# Side-chain choices in an antibody against FliT

A helical surface that mixes greasy and charged side chains sets a binder two tasks: it must cover the hydrocarbon, and it must offer partners to the polar groups that it takes out of water. This site on the Paenibacillus flagellar protein FliT poses both, with leucines and isoleucines lying among acids, amides and lysines.

The target sequence: MDNPIVTLKCATDKIMKGLNELSYEELEQFIEDREKLINMLPDFFETHSITLEDKNDLEYILNYDIALQDRMNHLKAEAAIWLAQRSVAKSQRNAYDSKYSSDSVLMDKRE

The starting binder, an antibody Fv: VH: QVQLVQSGAEVKKPGASVKVSCKAFGYTFTKYLIHWVRQAPGQGLEWVGWIYPLADLTNYAQKFQGRVTMTRDTSISTAYMELSRLRSDDTAVYYCARAGPLQREFKIWGQGTMVTVSS VL: DIQMTQSPSSVSASVGDRVTIACRASESINYGLNWYQQRPGKAPQLLIYAARFLQSGVPSRFSGSGSGTDFTLTINSLQPEDFATYYCQQSRSLHLTFGGGTKLEIK

This is the structural model for those sequences.
Amino acid sequence: MDNPIVTLKCATDKIMKGLNELSYEELEQFIEDREKLINMLPDFFETHSITLEDKNDLEYILNYDIALQDRMNHLKAEAAIWLAQRSVAKSQRNAYDSKYSSDSVLMDKRE
Amino acid sequence: QVQLVQSGAEVKKPGASVKVSCKAFGYTFTKYLIHWVRQAPGQGLEWVGWIYPLADLTNYAQKFQGRVTMTRDTSISTAYMELSRLRSDDTAVYYCARAGPLQREFKIWGQGTMVTVSS
Amino acid sequence: DIQMTQSPSSVSASVGDRVTIACRASESINYGLNWYQQRPGKAPQLLIYAARFLQSGVPSRFSGSGSGTDFTLTINSLQPEDFATYYCQQSRSLHLTFGGGTKLEIK
Repeated sequence: MDNPIVTLKCATDKIMKGLNELSYEELEQFIEDREKLINMLPDFFETHSITLEDKNDLEYILNYDIALQDRMNHLKAEAAIWLAQRSVAKSQRNAYDSKYSSDSVLMDKRE
Repeated sequence: QVQLVQSGAEVKKPGASVKVSCKAFGYTFTKYLIHWVRQAPGQGLEWVGWIYPLADLTNYAQKFQGRVTMTRDTSISTAYMELSRLRSDDTAVYYCARAGPLQREFKIWGQGTMVTVSS
Repeated sequence: DIQMTQSPSSVSASVGDRVTIACRASESINYGLNWYQQRPGKAPQLLIYAARFLQSGVPSRFSGSGSGTDFTLTINSLQPEDFATYYCQQSRSLHLTFGGGTKLEIK
């Protein structure tokens, strides 16, 4: 991997083509991989001059950060709603089951 | 332990320039944008611009185009904002703030630098 | 630029009251809306990000809602420390913009 910005741009183009079909886990993995590439940039540019093309590619990547953040926040919001609904349904089910179980147990205990 | 520490208060005359510094601690300085936000006394927050320290990329609010210059020195993890041709309505507290590369919420703020422009 | 309109500009309330602050974007920003609290003489502090998620350490009496263009910050059962100025901020564009602020004052 010679220029991490080129790798970043290629990865960004690829992810953006399927952004709305990605799972939360897939997007999280991309963000982790992206972070590793960003962390390489200071060391890479100690021995290489940043070109105008590199600056343009970085600006392009930064503009897509907004779409990635929007998608991540959307998926977080969906997960939070789903978990809250599941927790409420579980509590209602447990209360219902406890009521019917008590009625059944009372009948069984007389036996 | 992540923090931004700004330079001290400044008093300037109209027509002068001011340069405020913002030193970063506890993280890789070149990884994140540094934003500048100002607040005039009794007024709301106003975004001035950002700098991406890695590539010396900047973006300024239209209101400040031609008067503001954002720079950095990566060797000391410090960002700068210089505002020229000062006028009395530039009197404000100037904050630097950082967000993550995919986050635009400002969890980390500098303490602010009061710039007073008076004759 | 995406314009953020905040209302009301100020509100007087008592401890224990419920307060609602509105923020409207000039175009859809999806969930890209943050809320900040600023006490006098202090830097702003993040309360809510992505329209609805509480920042770590923020009391549960704060809640956010909305998406698209219309957003609400709600404070249930106001406490003395909640009297401050509140700002919304859109994060949809790298040209960030803030709402004009809502000053919450003790009645």

None of these binders has been made or assayed, and all structures and binding effects are predictions. Numbering is sequential along each chain. Every design is built from, and compared with, the best one so far, called the reference.

## Light-chain G32S

Light-chain G32, in CDR-L1, only grazes target D70. Probably, G32S leaves the binder holding the target more tightly. The serine lies within slight reach of both target D70 and N73, so its small hydroxyl may suit this polar patch, although the contacts are too faint to settle the point. The edit is carried forward.

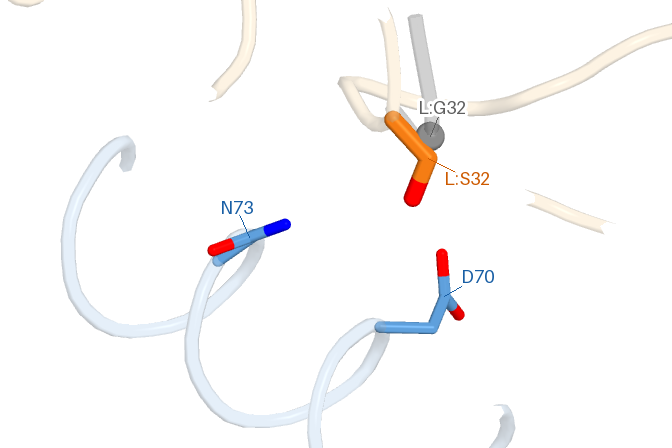
Light-chain G32S beside target D70 and N73, with the old side chain gray, the new one orange and target residues blue. Here and below, any dashes link polar atoms that lie close in one sampled model; a bond that most other predictions lack is treated as absent in the text.

## Light-chain Y31A

The neighboring light-chain Y31 rests against target H74 and A77. Versus the reference, the Y31A variant is predicted to be the weaker binder. Alanine makes no lasting contact, the pose shifts, and heavy-chain L102 loses target L68. The ring probably helps brace the binder against the helix, and tyrosine stays.

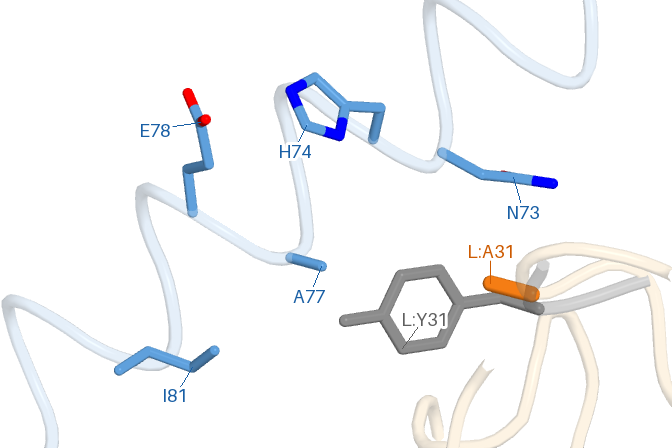
Light-chain Y31A with target N73, H74, A77, E78 and I81.

## Light-chain Y31H

Y31H puts a smaller, more polar ring where light-chain Y31 meets target H74 and A77. The predicted outcome for engagement of the target is a loss. Like alanine, histidine finds no stable contact, which suggests that the position needs the reach and surface of the larger ring. The reference is unchanged.

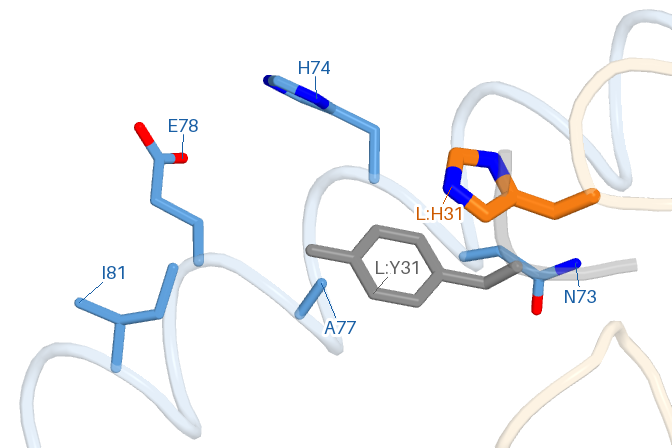
Light-chain Y31H with target N73, H74, A77, E78 and I81.

## Heavy-chain A55D + L57I

In CDR-H2, heavy-chain A55 brushes target I50, K55 and L58, while heavy-chain L57 lies against target L58 and E59. The computed consequence of A55D + L57I is greatly weakened binding. No reliable pose emerges, so there are no new contacts to interpret. Crowding a carboxylate against hydrophobic residues could be costly, but this design cannot separate the two edits. The pair is set aside.

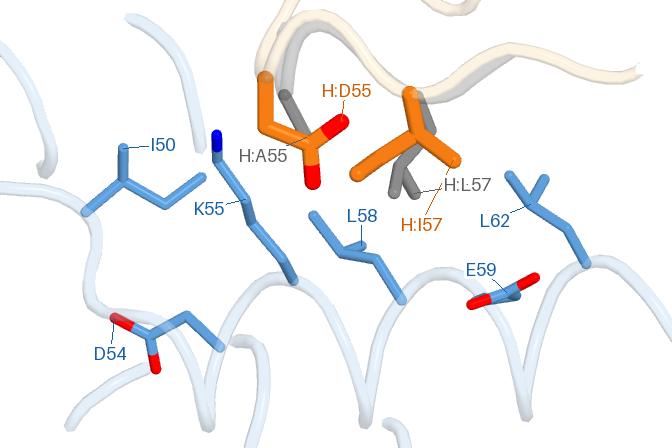
Heavy-chain A55D + L57I laid onto the reference pose, with target I50, D54, K55, L58, E59 and L62.

## Heavy-chain K31S + light-chain Y49K

Heavy-chain K31, in CDR-H1, touches and hydrogen-bonds to target N39, and light-chain Y49, in the framework, rests on target R110. Here is what the two edits do in the model: they keep affinity about the same. Serine preserves the hydrogen bond, while the new lysine sits near the like charge of target K76. Either that repulsion is mild or the edits offset each other. Neither is kept.

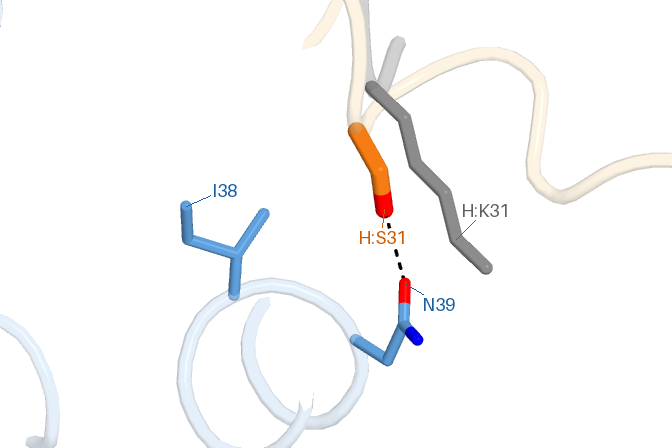
Heavy-chain K31S with target I38 and N39.

## Heavy-chain L57H

Heavy-chain L57 covers target L58 and E59. L57H is expected to leave the binder holding the target less tightly. Histidine meets target K55 and hydrogen-bonds to target E59, and heavy-chain D56 and N59 gain hydrogen bonds too. However, the position gives up target L58, and heavy-chain L102 loses target L68. The added polar bonds apparently fail to repay the lost hydrophobic contact, and the reference stands.

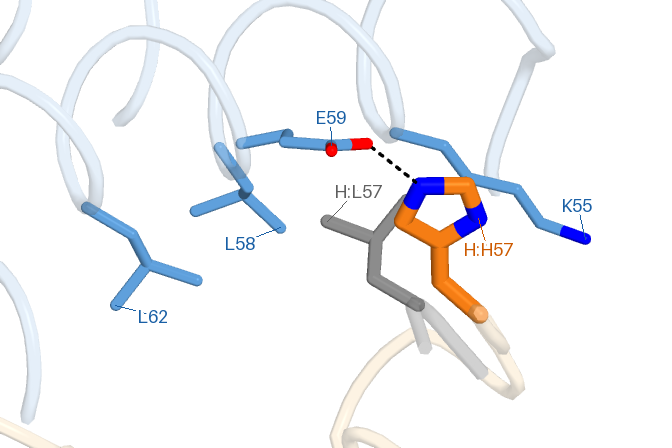
Heavy-chain L57H with target K55, L58, E59 and L62.

## Heavy-chain L57I + light-chain S56G

This design swaps the leucine over target L58 and E59 for its isomer, and trims light-chain S56, a CDR-L2 residue that skims target E111, to glycine. Versus the reference, the variant is predicted to be the stronger binder. Isoleucine keeps both contacts and adds target K55, while glycine has no steady partner. Heavy-chain L102 trades target L68 for Q69, which heavy-chain R104 also reaches.

A better fit of isoleucine is plausible, but neither edit is tested alone, and both are carried forward. Because isoleucine is tolerated here, heavy-chain A55D becomes the likelier cause of the earlier pair's loss.

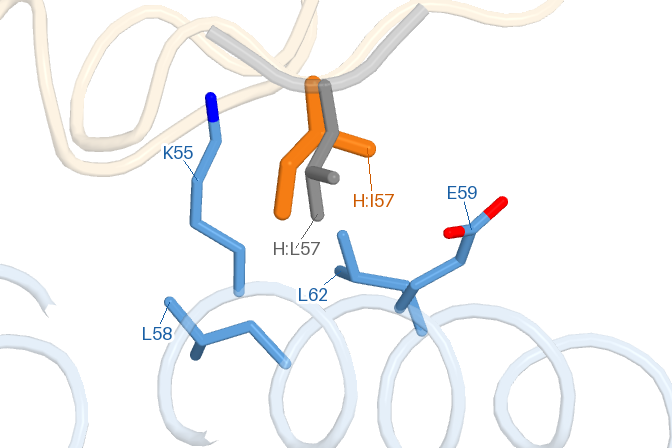
Heavy-chain L57I with target K55, L58, E59 and L62.

## Heavy-chain G100K

Heavy-chain G100, in CDR-H3, has no persistent contact with the target. The predicted outcome of G100K for engagement is a large improvement. Lysine lies along target E35 and forms a salt bridge with it, taking over that role from heavy-chain K31. Heavy-chain T28 and K31 now meet target P42, and heavy-chain L54 reaches target I50, although contacts with target Q69 and N63 are lost elsewhere. The gain probably comes from pairing charges while also covering more surface. This design becomes the reference.

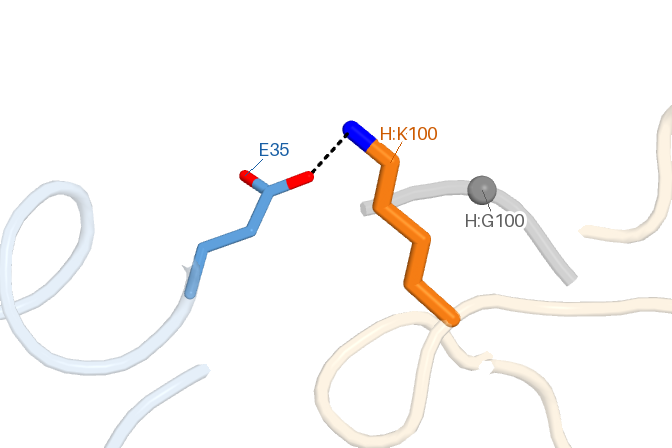
Heavy-chain G100K with target E35, the old binder laid onto the new pose.

## Light-chain S32Y

In the current reference, light-chain S32 hydrogen-bonds to target D70 and N73. The modelled consequence of S32Y is much weaker binding. Tyrosine keeps the bond to target N73 and leans on Q69, but loses D70. Distant packing suffers too, including that of heavy-chain K100 on target E35. The position seems to have room for a hydroxyl, whereas a whole ring disturbs the fit. Serine stays.

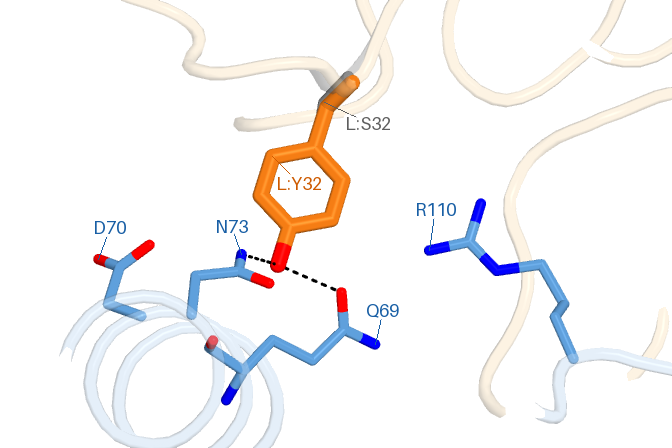
Light-chain S32Y with target Q69, D70, N73 and R110, the old binder laid onto the new pose.

## Heavy-chain P101G

Heavy-chain P101, in CDR-H3, sits against target I38. Here is what P101G is predicted to do: it lowers affinity sharply. Glycine leaves target I38 and merely grazes E111, while heavy-chain K100 and I57 lose their packing on target E35 and L62, respectively. Proline probably supplies both a hydrophobic surface and a stiff backbone that positions the adjacent lysine. It is retained.

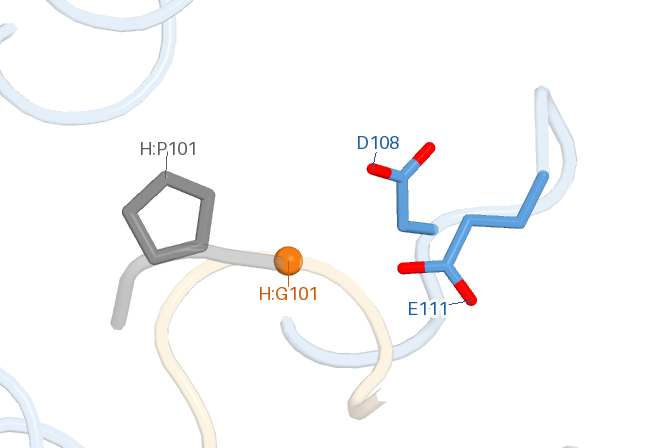
Heavy-chain P101G with target D108 and E111, the old binder laid onto the new pose.

## Light-chain A50S

Light-chain A50, in CDR-L2, presses on target N73. A50S is expected to leave the binder attached less tightly. Serine keeps that contact and adds a hydrogen bond to the same residue, but the bond from light-chain Y49 to target K76 disappears. One hydrogen bond may simply displace another, at the added cost of removing a hydroxyl from water. Alanine stays.

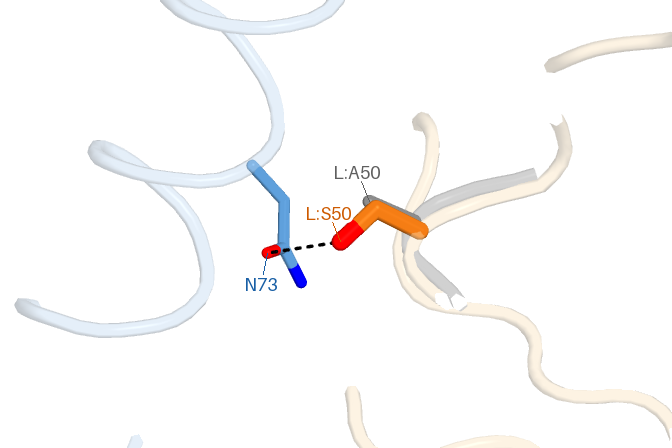
Light-chain A50S with target N73.

## Heavy-chain A55Y

Heavy-chain A55 makes only glancing contact with target I50, K55 and L58. Versus the reference, the A55Y variant is predicted to be by far the weaker binder. Tyrosine packs against all of these and target F45, and new contacts form with the target's tail. Yet heavy-chain T28 and K31 lose target P42, and heavy-chain L54 loses target I50. Together with the aspartate design, this suggests that a small residue here lets its neighbors settle. The edit is dropped.

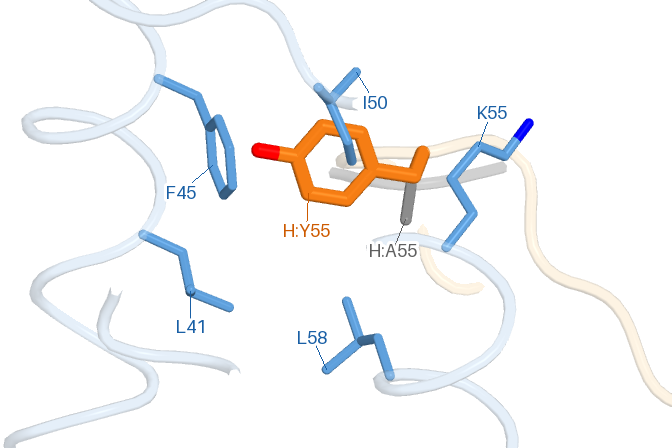
Heavy-chain A55Y with target L41, F45, I50, K55 and L58.

## Heavy-chain D56W + light-chain S91Y

Heavy-chain D56, in CDR-H2, makes a backbone hydrogen bond to target K55, and light-chain S91, in CDR-L3, lightly touches target I66 and N73. The computed outcome of the two edits for engagement is a loss. Tryptophan preserves the backbone bond. Tyrosine meets target Q69 and bonds to N73, but light-chain Y31 and S32 lose their hold on that asparagine, and light-chain Y49 loses its bond to target K76. Crowding by the tyrosine is plausible, though the edits are not separated. Neither is kept.

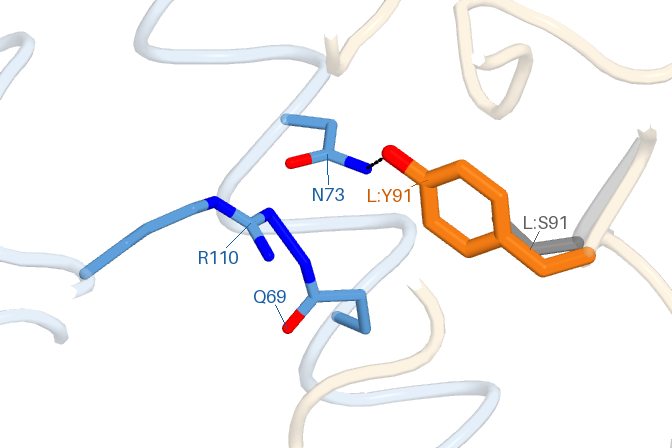
Light-chain S91Y with target Q69, N73 and R110.

## Heavy-chain Y52S

Heavy-chain Y52, in CDR-H2, lies across target L58 and L62. The predicted consequence of Y52S is severely weakened binding. Serine scarcely reaches target L62, and although heavy-chain L54 picks up that leucine, CDR-H1 loses packing on target N39 and P42. A small polar group probably cannot replace the ring's cover of this hydrophobic patch. Tyrosine stays.

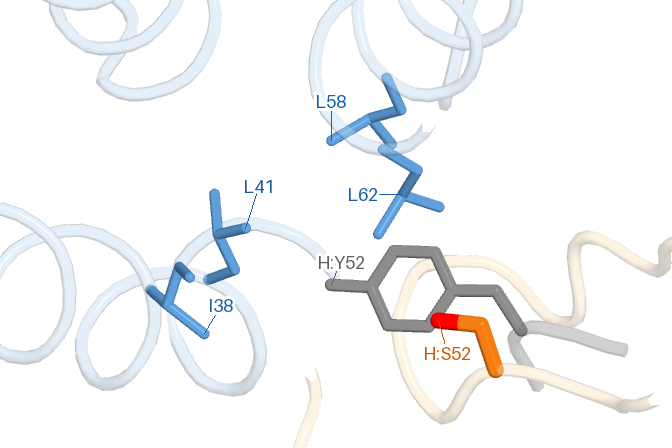
Heavy-chain Y52S with target I38, L41, L58 and L62.

## Heavy-chain K31Y + L102Y

Heavy-chain K31 rests on target N39 and P42, and heavy-chain L102, in CDR-H3, on target I31, D65 and L68. In the model, K31Y + L102Y keeps affinity roughly unchanged. The first tyrosine preserves the lysine's contacts, and the second holds target I31 and L68 while exchanging D65 for Q69. Packing elsewhere is both gained and lost. Both positions seem to accept a ring, though opposing effects could cancel. The reference stands.

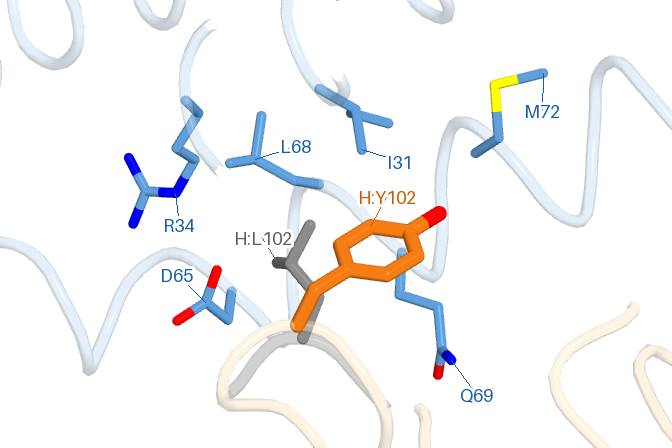
Heavy-chain L102Y with target I31, R34, D65, L68, Q69 and M72.

## Heavy-chain L57I + G100K with light-chain G32S + S56G

The best design overall carries these four edits. Its interface is modelled with confidence, and it is predicted to bind far better than the starting Fv.

Its sequence: VH: QVQLVQSGAEVKKPGASVKVSCKAFGYTFTKYLIHWVRQAPGQGLEWVGWIYPLADITNYAQKFQGRVTMTRDTSISTAYMELSRLRSDDTAVYYCARAKPLQREFKIWGQGTMVTVSS VL: DIQMTQSPSSVSASVGDRVTIACRASESINYSLNWYQQRPGKAPQLLIYAARFLQGGVPSRFSGSGSGTDFTLTINSLQPEDFATYYCQQSRSLHLTFGGGTKLEIK

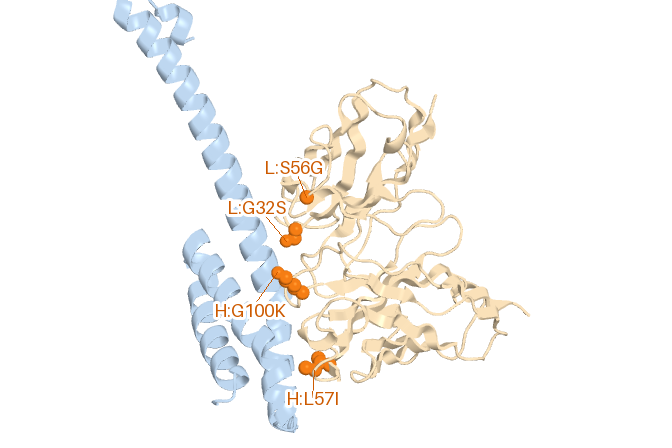
The whole final complex, with the target pale blue, the binder pale orange and the side chains that differ from the start as orange spheres.

## What this target wants from a binder

The predictions favor hydrophobic cover for target L58 and L62, supplied by heavy-chain W50, Y52 and an aliphatic residue such as I57. In CDR-H3, they favor lysine at heavy-chain 100 to pair with target E35, followed by proline against target I38. On the light chain, they favor tyrosine at 31 over target H74 and A77, a small hydroxyl at 32 for target D70 and N73, and alanine at 50. Heavy-chain 31 and 102 appear more permissive.

The predictions argue against shrinking heavy-chain Y52 or light-chain Y31, replacing heavy-chain P101 with glycine, and placing bulk at light-chain 32 or heavy-chain 55. Negative charge at heavy-chain 55 and a ring at light-chain 91 are also suspect, though each is seen only in a pair. An added hydrogen bond or contact is best judged by what it displaces: here the predictions tend to favor side chains that gain a partner while leaving the surrounding interface well packed.